The target is a toprim domain-containing protein from Spiroplasma, and the sequence used here may be just one domain of it. The binder is a nanobody (VHH).

Target sequence: MFVCLFCHNDLRDQTKLCVVSNFFDIIKIEATKVFNGVYHVLNGEINVKNGITPDKLTFPALESRMNDKIIKEVIIAVGATFEGEVTAQYLKTFLQSFDIKISRLAQGIPIYWWFFRLLLMR

Starting nanobody: QVQLVESGGGPVEAGGSLRLSCAASGRTSGLLLIAWFRQAPGKEREFLSVLWVVINDPSIADSVKGRFTMSRDPAKITVYLQMNGLKPEDTAVYYCAASSRPLGPYYRKAEGYKDWGQGTQVTVSS

The two are predicted to dock like this:
Amino acid sequence: MFVCLFCHNDLRDQTKLCVVSNFFDIIKIEATKVFNGVYHVLNGEINVKNGITPDKLTFPALESRMNDKIIKEVIIAVGATFEGEVTAQYLKTFLQSFDIKISRLAQGIPIYWWFFRLLLMR
Amino acid sequence: QVQLVESGGGPVEAGGSLRLSCAASGRTSGLLLIAWFRQAPGKEREFLSVLWVVINDPSIADSVKGRFTMSRDPAKITVYLQMNGLKPEDTAVYYCAASSRPLGPYYRKAEGYKDWGQGTQVTVSS
């Protein structure tokens, strides 16, 4: 059983879960200093062309975590690529059975947009 | 809860073809997987194929790859199993199964699925 520092940290808001594709996405979001919830790492994105189907990602572990009924909000922070959009759609379908608030990071956080734009400019 | 109804089975000559259908109804909005299994007399249910419903992507078991293909009606949750080059060894009851839960690698195991159809008999004569 793995306990991720960003997954089960008592100093963080346990009710807000940010779902990311890769561990390095946590580093990017932490750099904004605006998110104090916990993370779930999918370890990739759905990519049919390259044979990455949902069974290869950590959805069962995410389900187990959601069944604890501690999480009240899920923020989908997968990439804005085609693979990211497919993965976001799968996440939304999977999560609709839970009584939670679902949002997409790119749509609701202006500071993240500024951080992303700064990276592109440099 | 998803209700599943298979159809399209029956007798067929060796070398022939059949197309099976599975119509899904009920609470289909959260459906993640639809799979085909078969069960020959005295054997365990064998995985044949799965459709990842949201992404509309099928995967076929190696044992039938090249002969069987899986597809979906784009307008509704009806999936098909096209079976070509049928052999007497393909004689079995064919079942569709559905899951609204992520199964991870267990998508190939019959025990992972909660919703099943009643099955349709395929009999391949030599």

The site is largely helical. It combines hydrophobic target residues (P54, F59, P60, V86, Y90, F94) with acidic ones (D55, E63) and neutral polar ones (Q89, T93, Q96), while loops contribute I46, V48 and T53. Both chains are numbered sequentially, with no antibody numbering scheme. All structures and binding effects described here are computed predictions, and none is an experimental measurement. Each mutant is made from, and compared with, the best design so far, called the working design.

Y107A, in the nanobody's CDR3, is predicted to diminish binding. The tyrosine rests against target D55, which alanine hardly reaches. Binder R108 gains a salt bridge to D55 in the mutant, but this apparently does not make up for the missing ring. Y107 stays.

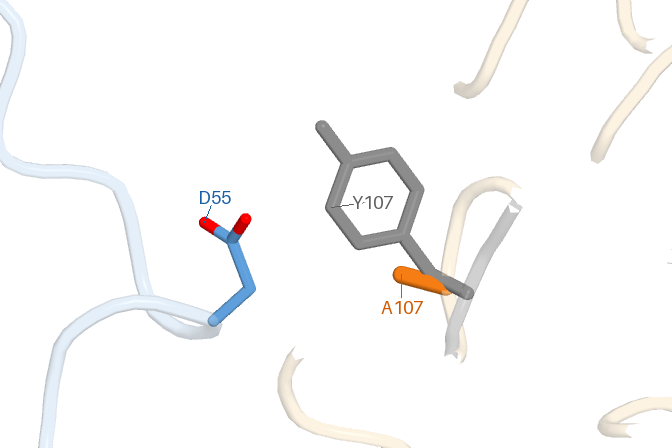
Y107A beside target D55, with the old side chain in gray, the new one in orange and the target in blue. Dashes in these pictures mark polar contacts in a single prediction; the discussion ignores those that don't recur across predictions.

I55P, in CDR2, is favored by the calculation. Isoleucine contacts target I46, P54 and V86; proline keeps these and adds V48, although binder V54 loses its contact with target T93. The compact ring may fit this hydrophobic patch more closely, and it may also stiffen the loop. This mutant becomes the working design.

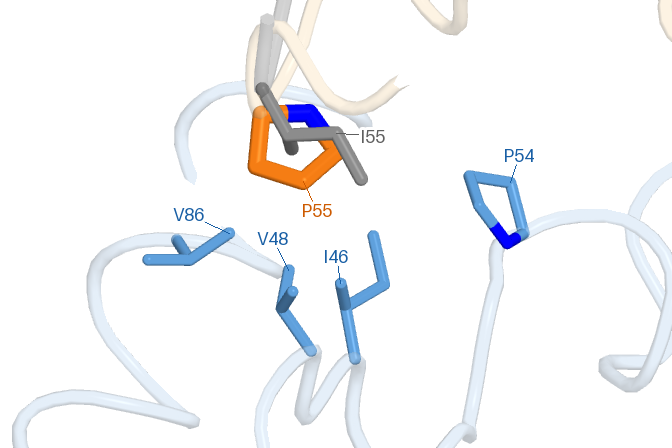
I55P with target I46, V48, P54 and V86.

With P55D at the same position, predicted binding is sharply reduced. The calculation no longer places the nanobody reliably, so there are no new contacts to interpret. A likely cause is the cost of burying a carboxylate among target I46, V48, P54 and V86, whose side chains offer it no polar partner. P55 is kept.

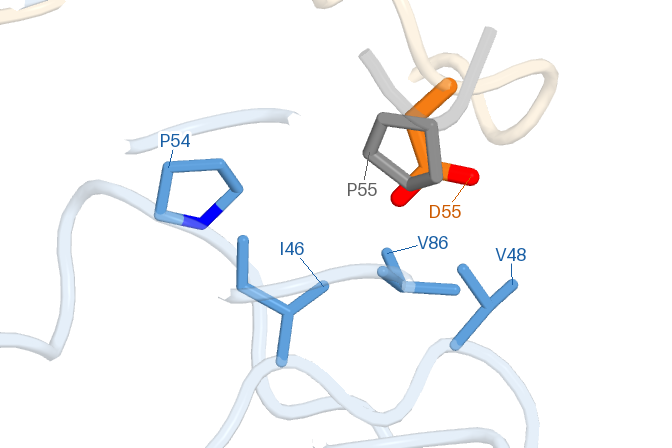
P55D overlaid on the earlier design's pose, with target I46, V48, P54 and V86.

The CDR3 mutation L103R is strongly disfavored by the calculation. Leucine only grazes target P60, yet the arginine mutant has no dependable binding geometry. So light a contact does not explain the size of the effect, and the nearby acidic target residue E63 is evidently not enough to make a positive charge useful here. The leucine remains.

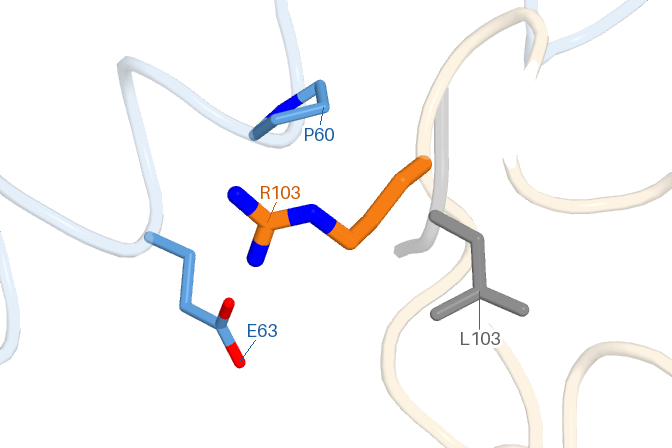
L103R superimposed on the earlier design's pose, near target P60 and E63.

G104W, one residue further along, gives much lower predicted affinity and is discarded. Glycine sits just within reach of target D55 and P60, and with tryptophan the position of the nanobody becomes uncertain. There may be no room for an indole ring, or CDR3 may need a backbone conformation that glycine adopts most easily.

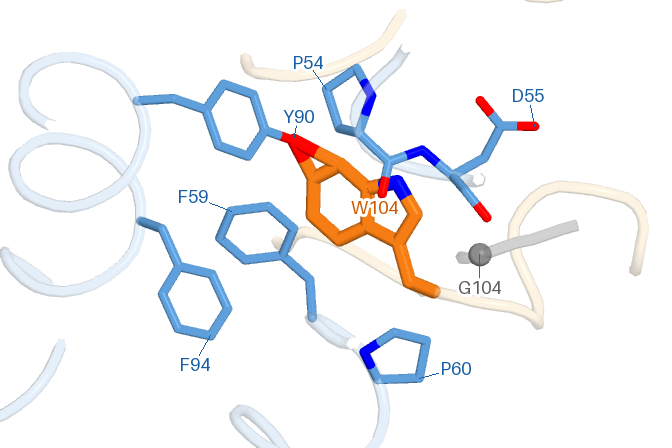
G104W with target P54, D55, F59, P60, Y90 and F94.

Back in CDR2, P55L is predicted to diminish binding. Leucine retains proline's contacts with target I46 and V48 but gives up P54 and V86, and binder P102 loses target P60. Hydrophobicity alone therefore seems insufficient: proline and isoleucine both span the patch, whereas leucine engages only its loop side. The working design keeps proline.

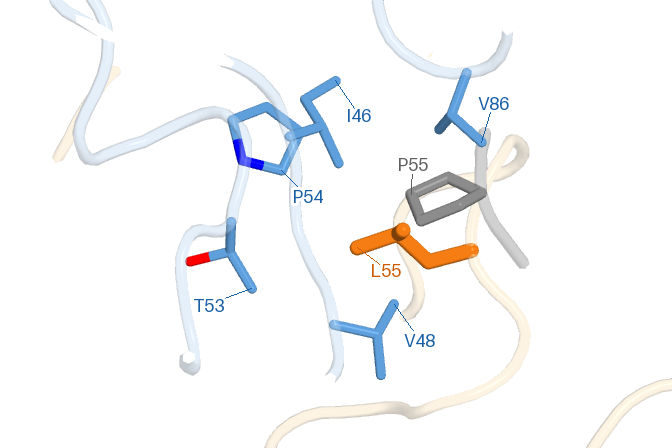
P55L among target I46, V48, T53, P54 and V86.

Predicted binding is greatly reduced by V54Y, also in CDR2. Valine lies against target Q89 and Y90, while the tyrosine mutant yields no trustworthy complex. A small branched side chain probably fits against this helix where a long aromatic one would crowd it. V54 is retained.

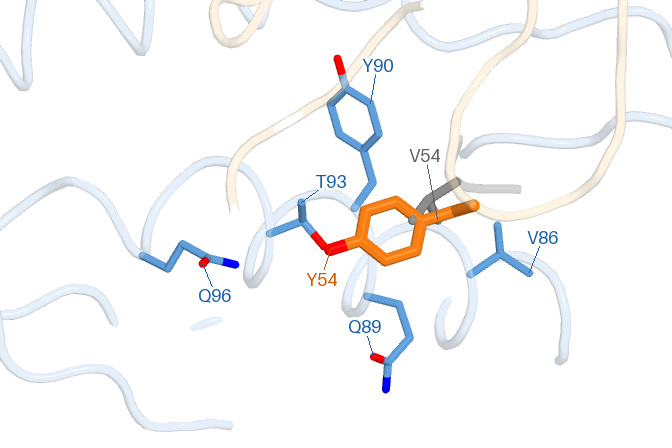
V54Y placed on the earlier design's pose, with target V86, Q89, Y90, T93 and Q96.

The calculation strongly disfavors P102E, in CDR3, and the mutation is dropped. Proline nestles among target F59, P60, E63 and F94; with glutamate, no convincing bound arrangement emerges. The mutation would put a negative charge into mostly nonpolar surroundings and next to the like charge of E63, and either could be costly.

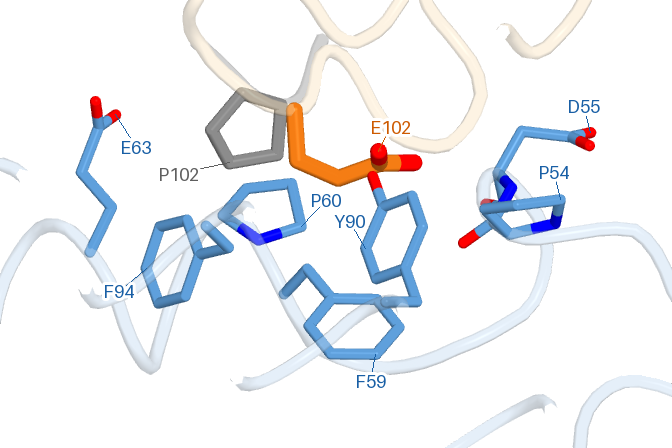
P102E overlaid on the earlier design's pose, with target residues including F59, P60, E63 and F94.

L31I, in CDR1, leaves predicted binding essentially unchanged. Both side chains make only glancing contact with target T93, so this exchange of similar residues probably has little to act on. The working design keeps L31.

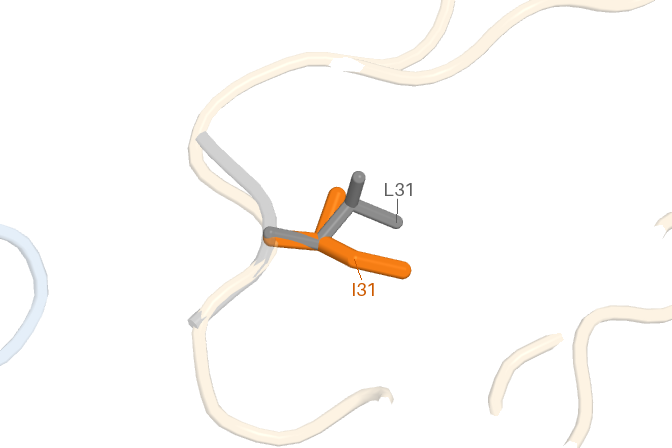
L31I, with no target residue close enough to be drawn.

For P102A, predicted affinity is also about the same. Alanine still meets target F59, P60 and F94, and a backbone hydrogen bond to E63 replaces proline's packing against that residue. Elsewhere, binder S29 loses its backbone hydrogen bond to target Q96. A small nonpolar side chain appears sufficient at position 102, but with no clear gain the proline stays.

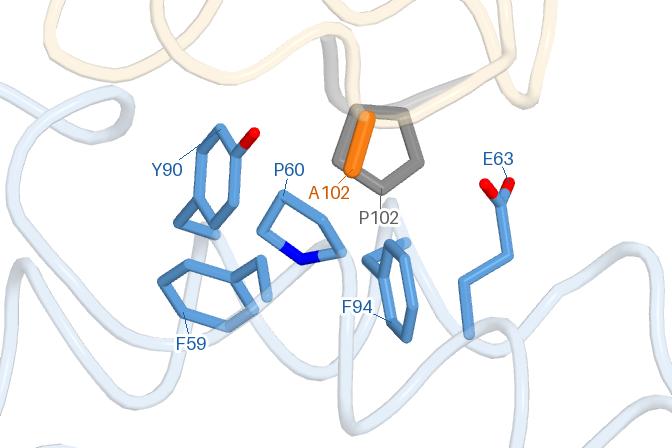
P102A with target F59, P60, E63, Y90 and F94.

Y107E is predicted to diminish binding severely and is not adopted. The tyrosine that leans on target D55 gives way to an acid, and the nanobody cannot be placed with any certainty. Since alanine here is also disfavored, though less heavily, the result plausibly combines loss of the ring with repulsion from D55.

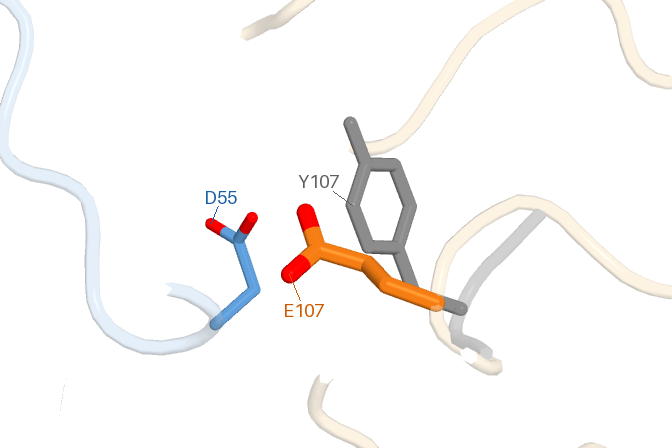
Y107E superimposed on the earlier design's pose, beside target D55.

Predicted affinity is far lower with P102K. Lysine could in principle pair with target E63, but the calculation finds no reliable complex to replace the one in which proline contacts F59, P60, E63 and F94. With both charges disfavored and alanine tolerated, this spot seems to call for a small, uncharged residue. P102 again stays.

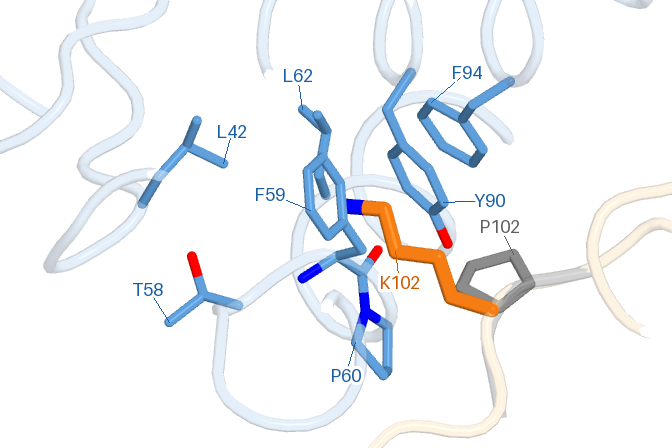
P102K with target L42, T58, F59, P60, L62, Y90 and F94.

L33E, in CDR1, is predicted to boost binding. Leucine has no consistent contact with the target, and glutamate only brushes target Y90. These contacts do not account for the gain, which could come indirectly from a change in the nanobody's own loops. E33 joins P55 in the working design.

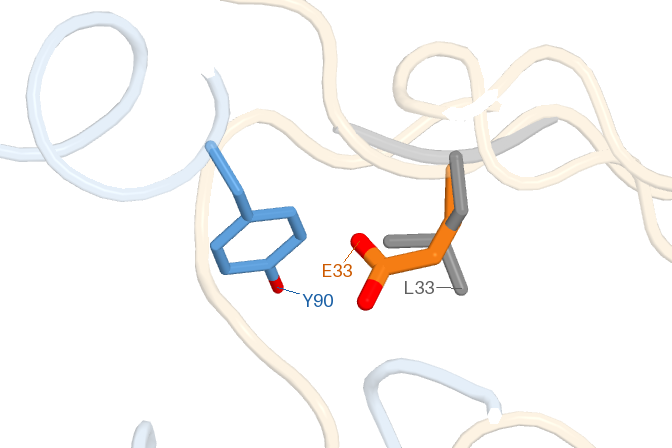
L33E near target Y90.

G104R is heavily disfavored by the calculation. In place of glycine's faint contacts with target D55 and P60, there is no well-defined binding mode, even though arginine's charge would complement D55. Tryptophan and arginine differ chemically but are both large, which points to limited space or a need for glycine's backbone freedom. G104 is kept.

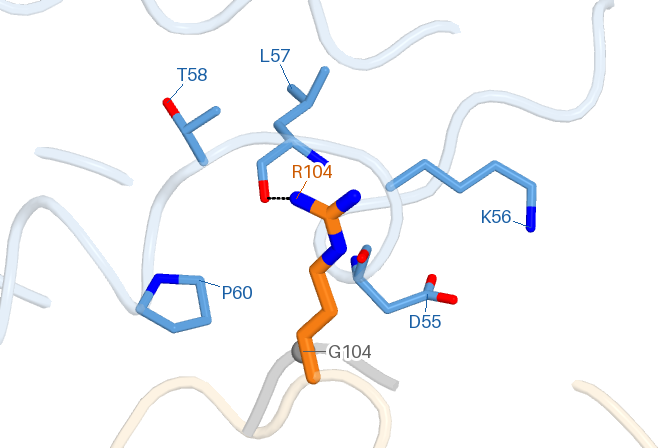
G104R with target D55, K56, L57, T58 and P60.

With Y106A, in CDR3, predicted binding is improved. Neither tyrosine nor alanine makes lasting contact with the target, so the interface offers no direct explanation. Removing the ring might help the loop settle into its bound shape. A106 is carried forward along with E33 and P55.

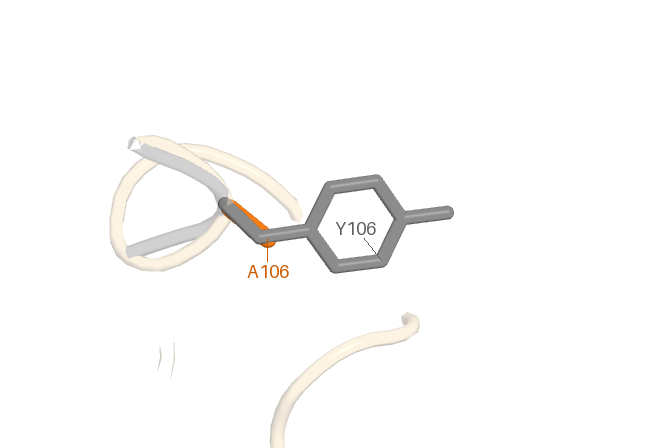
Y106A, with no target residue near enough to be shown.

D57Y, in CDR2, gives higher predicted affinity. Aspartate contacts target V48, and tyrosine keeps that contact while extending to T53. An aromatic ring is probably a better neighbor than a carboxylate for this uncharged stretch of loop, and can cover more of it. Y57 enters the working design.

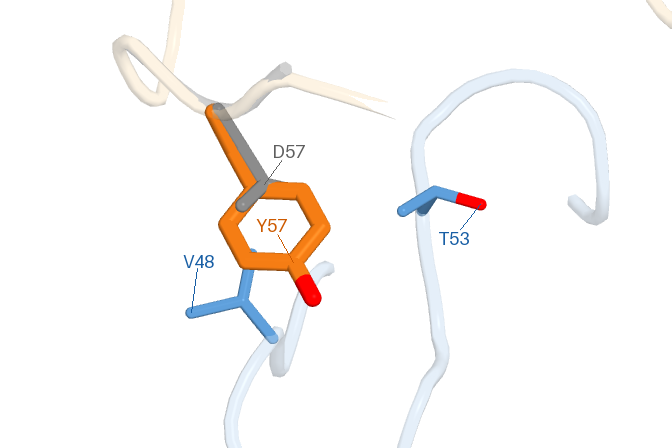
D57Y with target V48 and T53.

The best design overall carries L33E, I55P, D57Y and Y106A. The calculation favors it over the starting nanobody by a wide margin and predicts its interface with confidence.

Final nanobody: QVQLVESGGGPVEAGGSLRLSCAASGRTSGLLEIAWFRQAPGKEREFLSVLWVVPNYPSIADSVKGRFTMSRDPAKITVYLQMNGLKPEDTAVYYCAASSRPLGPAYRKAEGYKDWGQGTQVTVSS

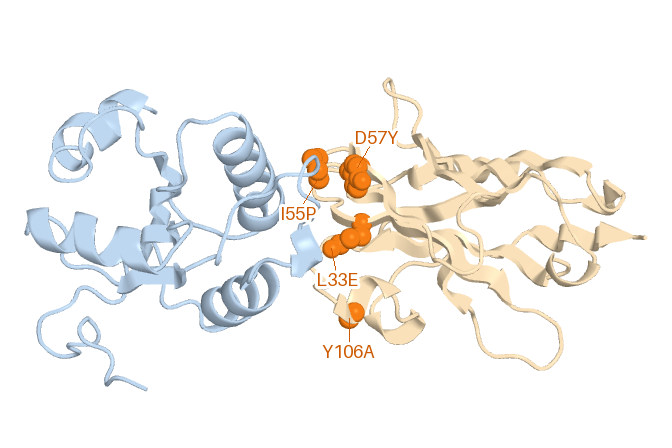
The whole final complex, with the target in pale blue, the nanobody in pale orange and the side chains that differ from the start as orange spheres.

The predictions favor a binder that engages this site with all three CDRs. In CDR1 of the final model, L32 lies on target Y90, T93 and F94, and S29 makes a backbone hydrogen bond to target Q96. In CDR2, W52 covers target T53, P54 and D55; V54 meets target Q89 and Y90; P55 fits against target I46, V48 and P54; and Y57 spans target V48 and T53. In CDR3, R101 forms a salt bridge with target E63; P102 sits among target F59, P60, E63, Y90 and F94; and Y107 rests on target D55. Binder S29, L32, W52 and R101 are never mutated, so their importance is inferred from contacts alone.

Where the binder meets hydrophobic surface, the predictions favor compact nonpolar side chains: valine at 54, proline at 55, and proline or alanine at 102. They prefer tyrosine at 57 and 107, and retain leucine at 103 and glycine at 104. Glutamate at 33 and alanine at 106 are favored as well, for reasons the contacts leave open. They argue against aspartate or leucine at 55, a charge of either sign at 102, alanine or glutamate at 107, bulky residues at 54 or 104, and arginine at 103 or 104, despite the target's acidic residues nearby.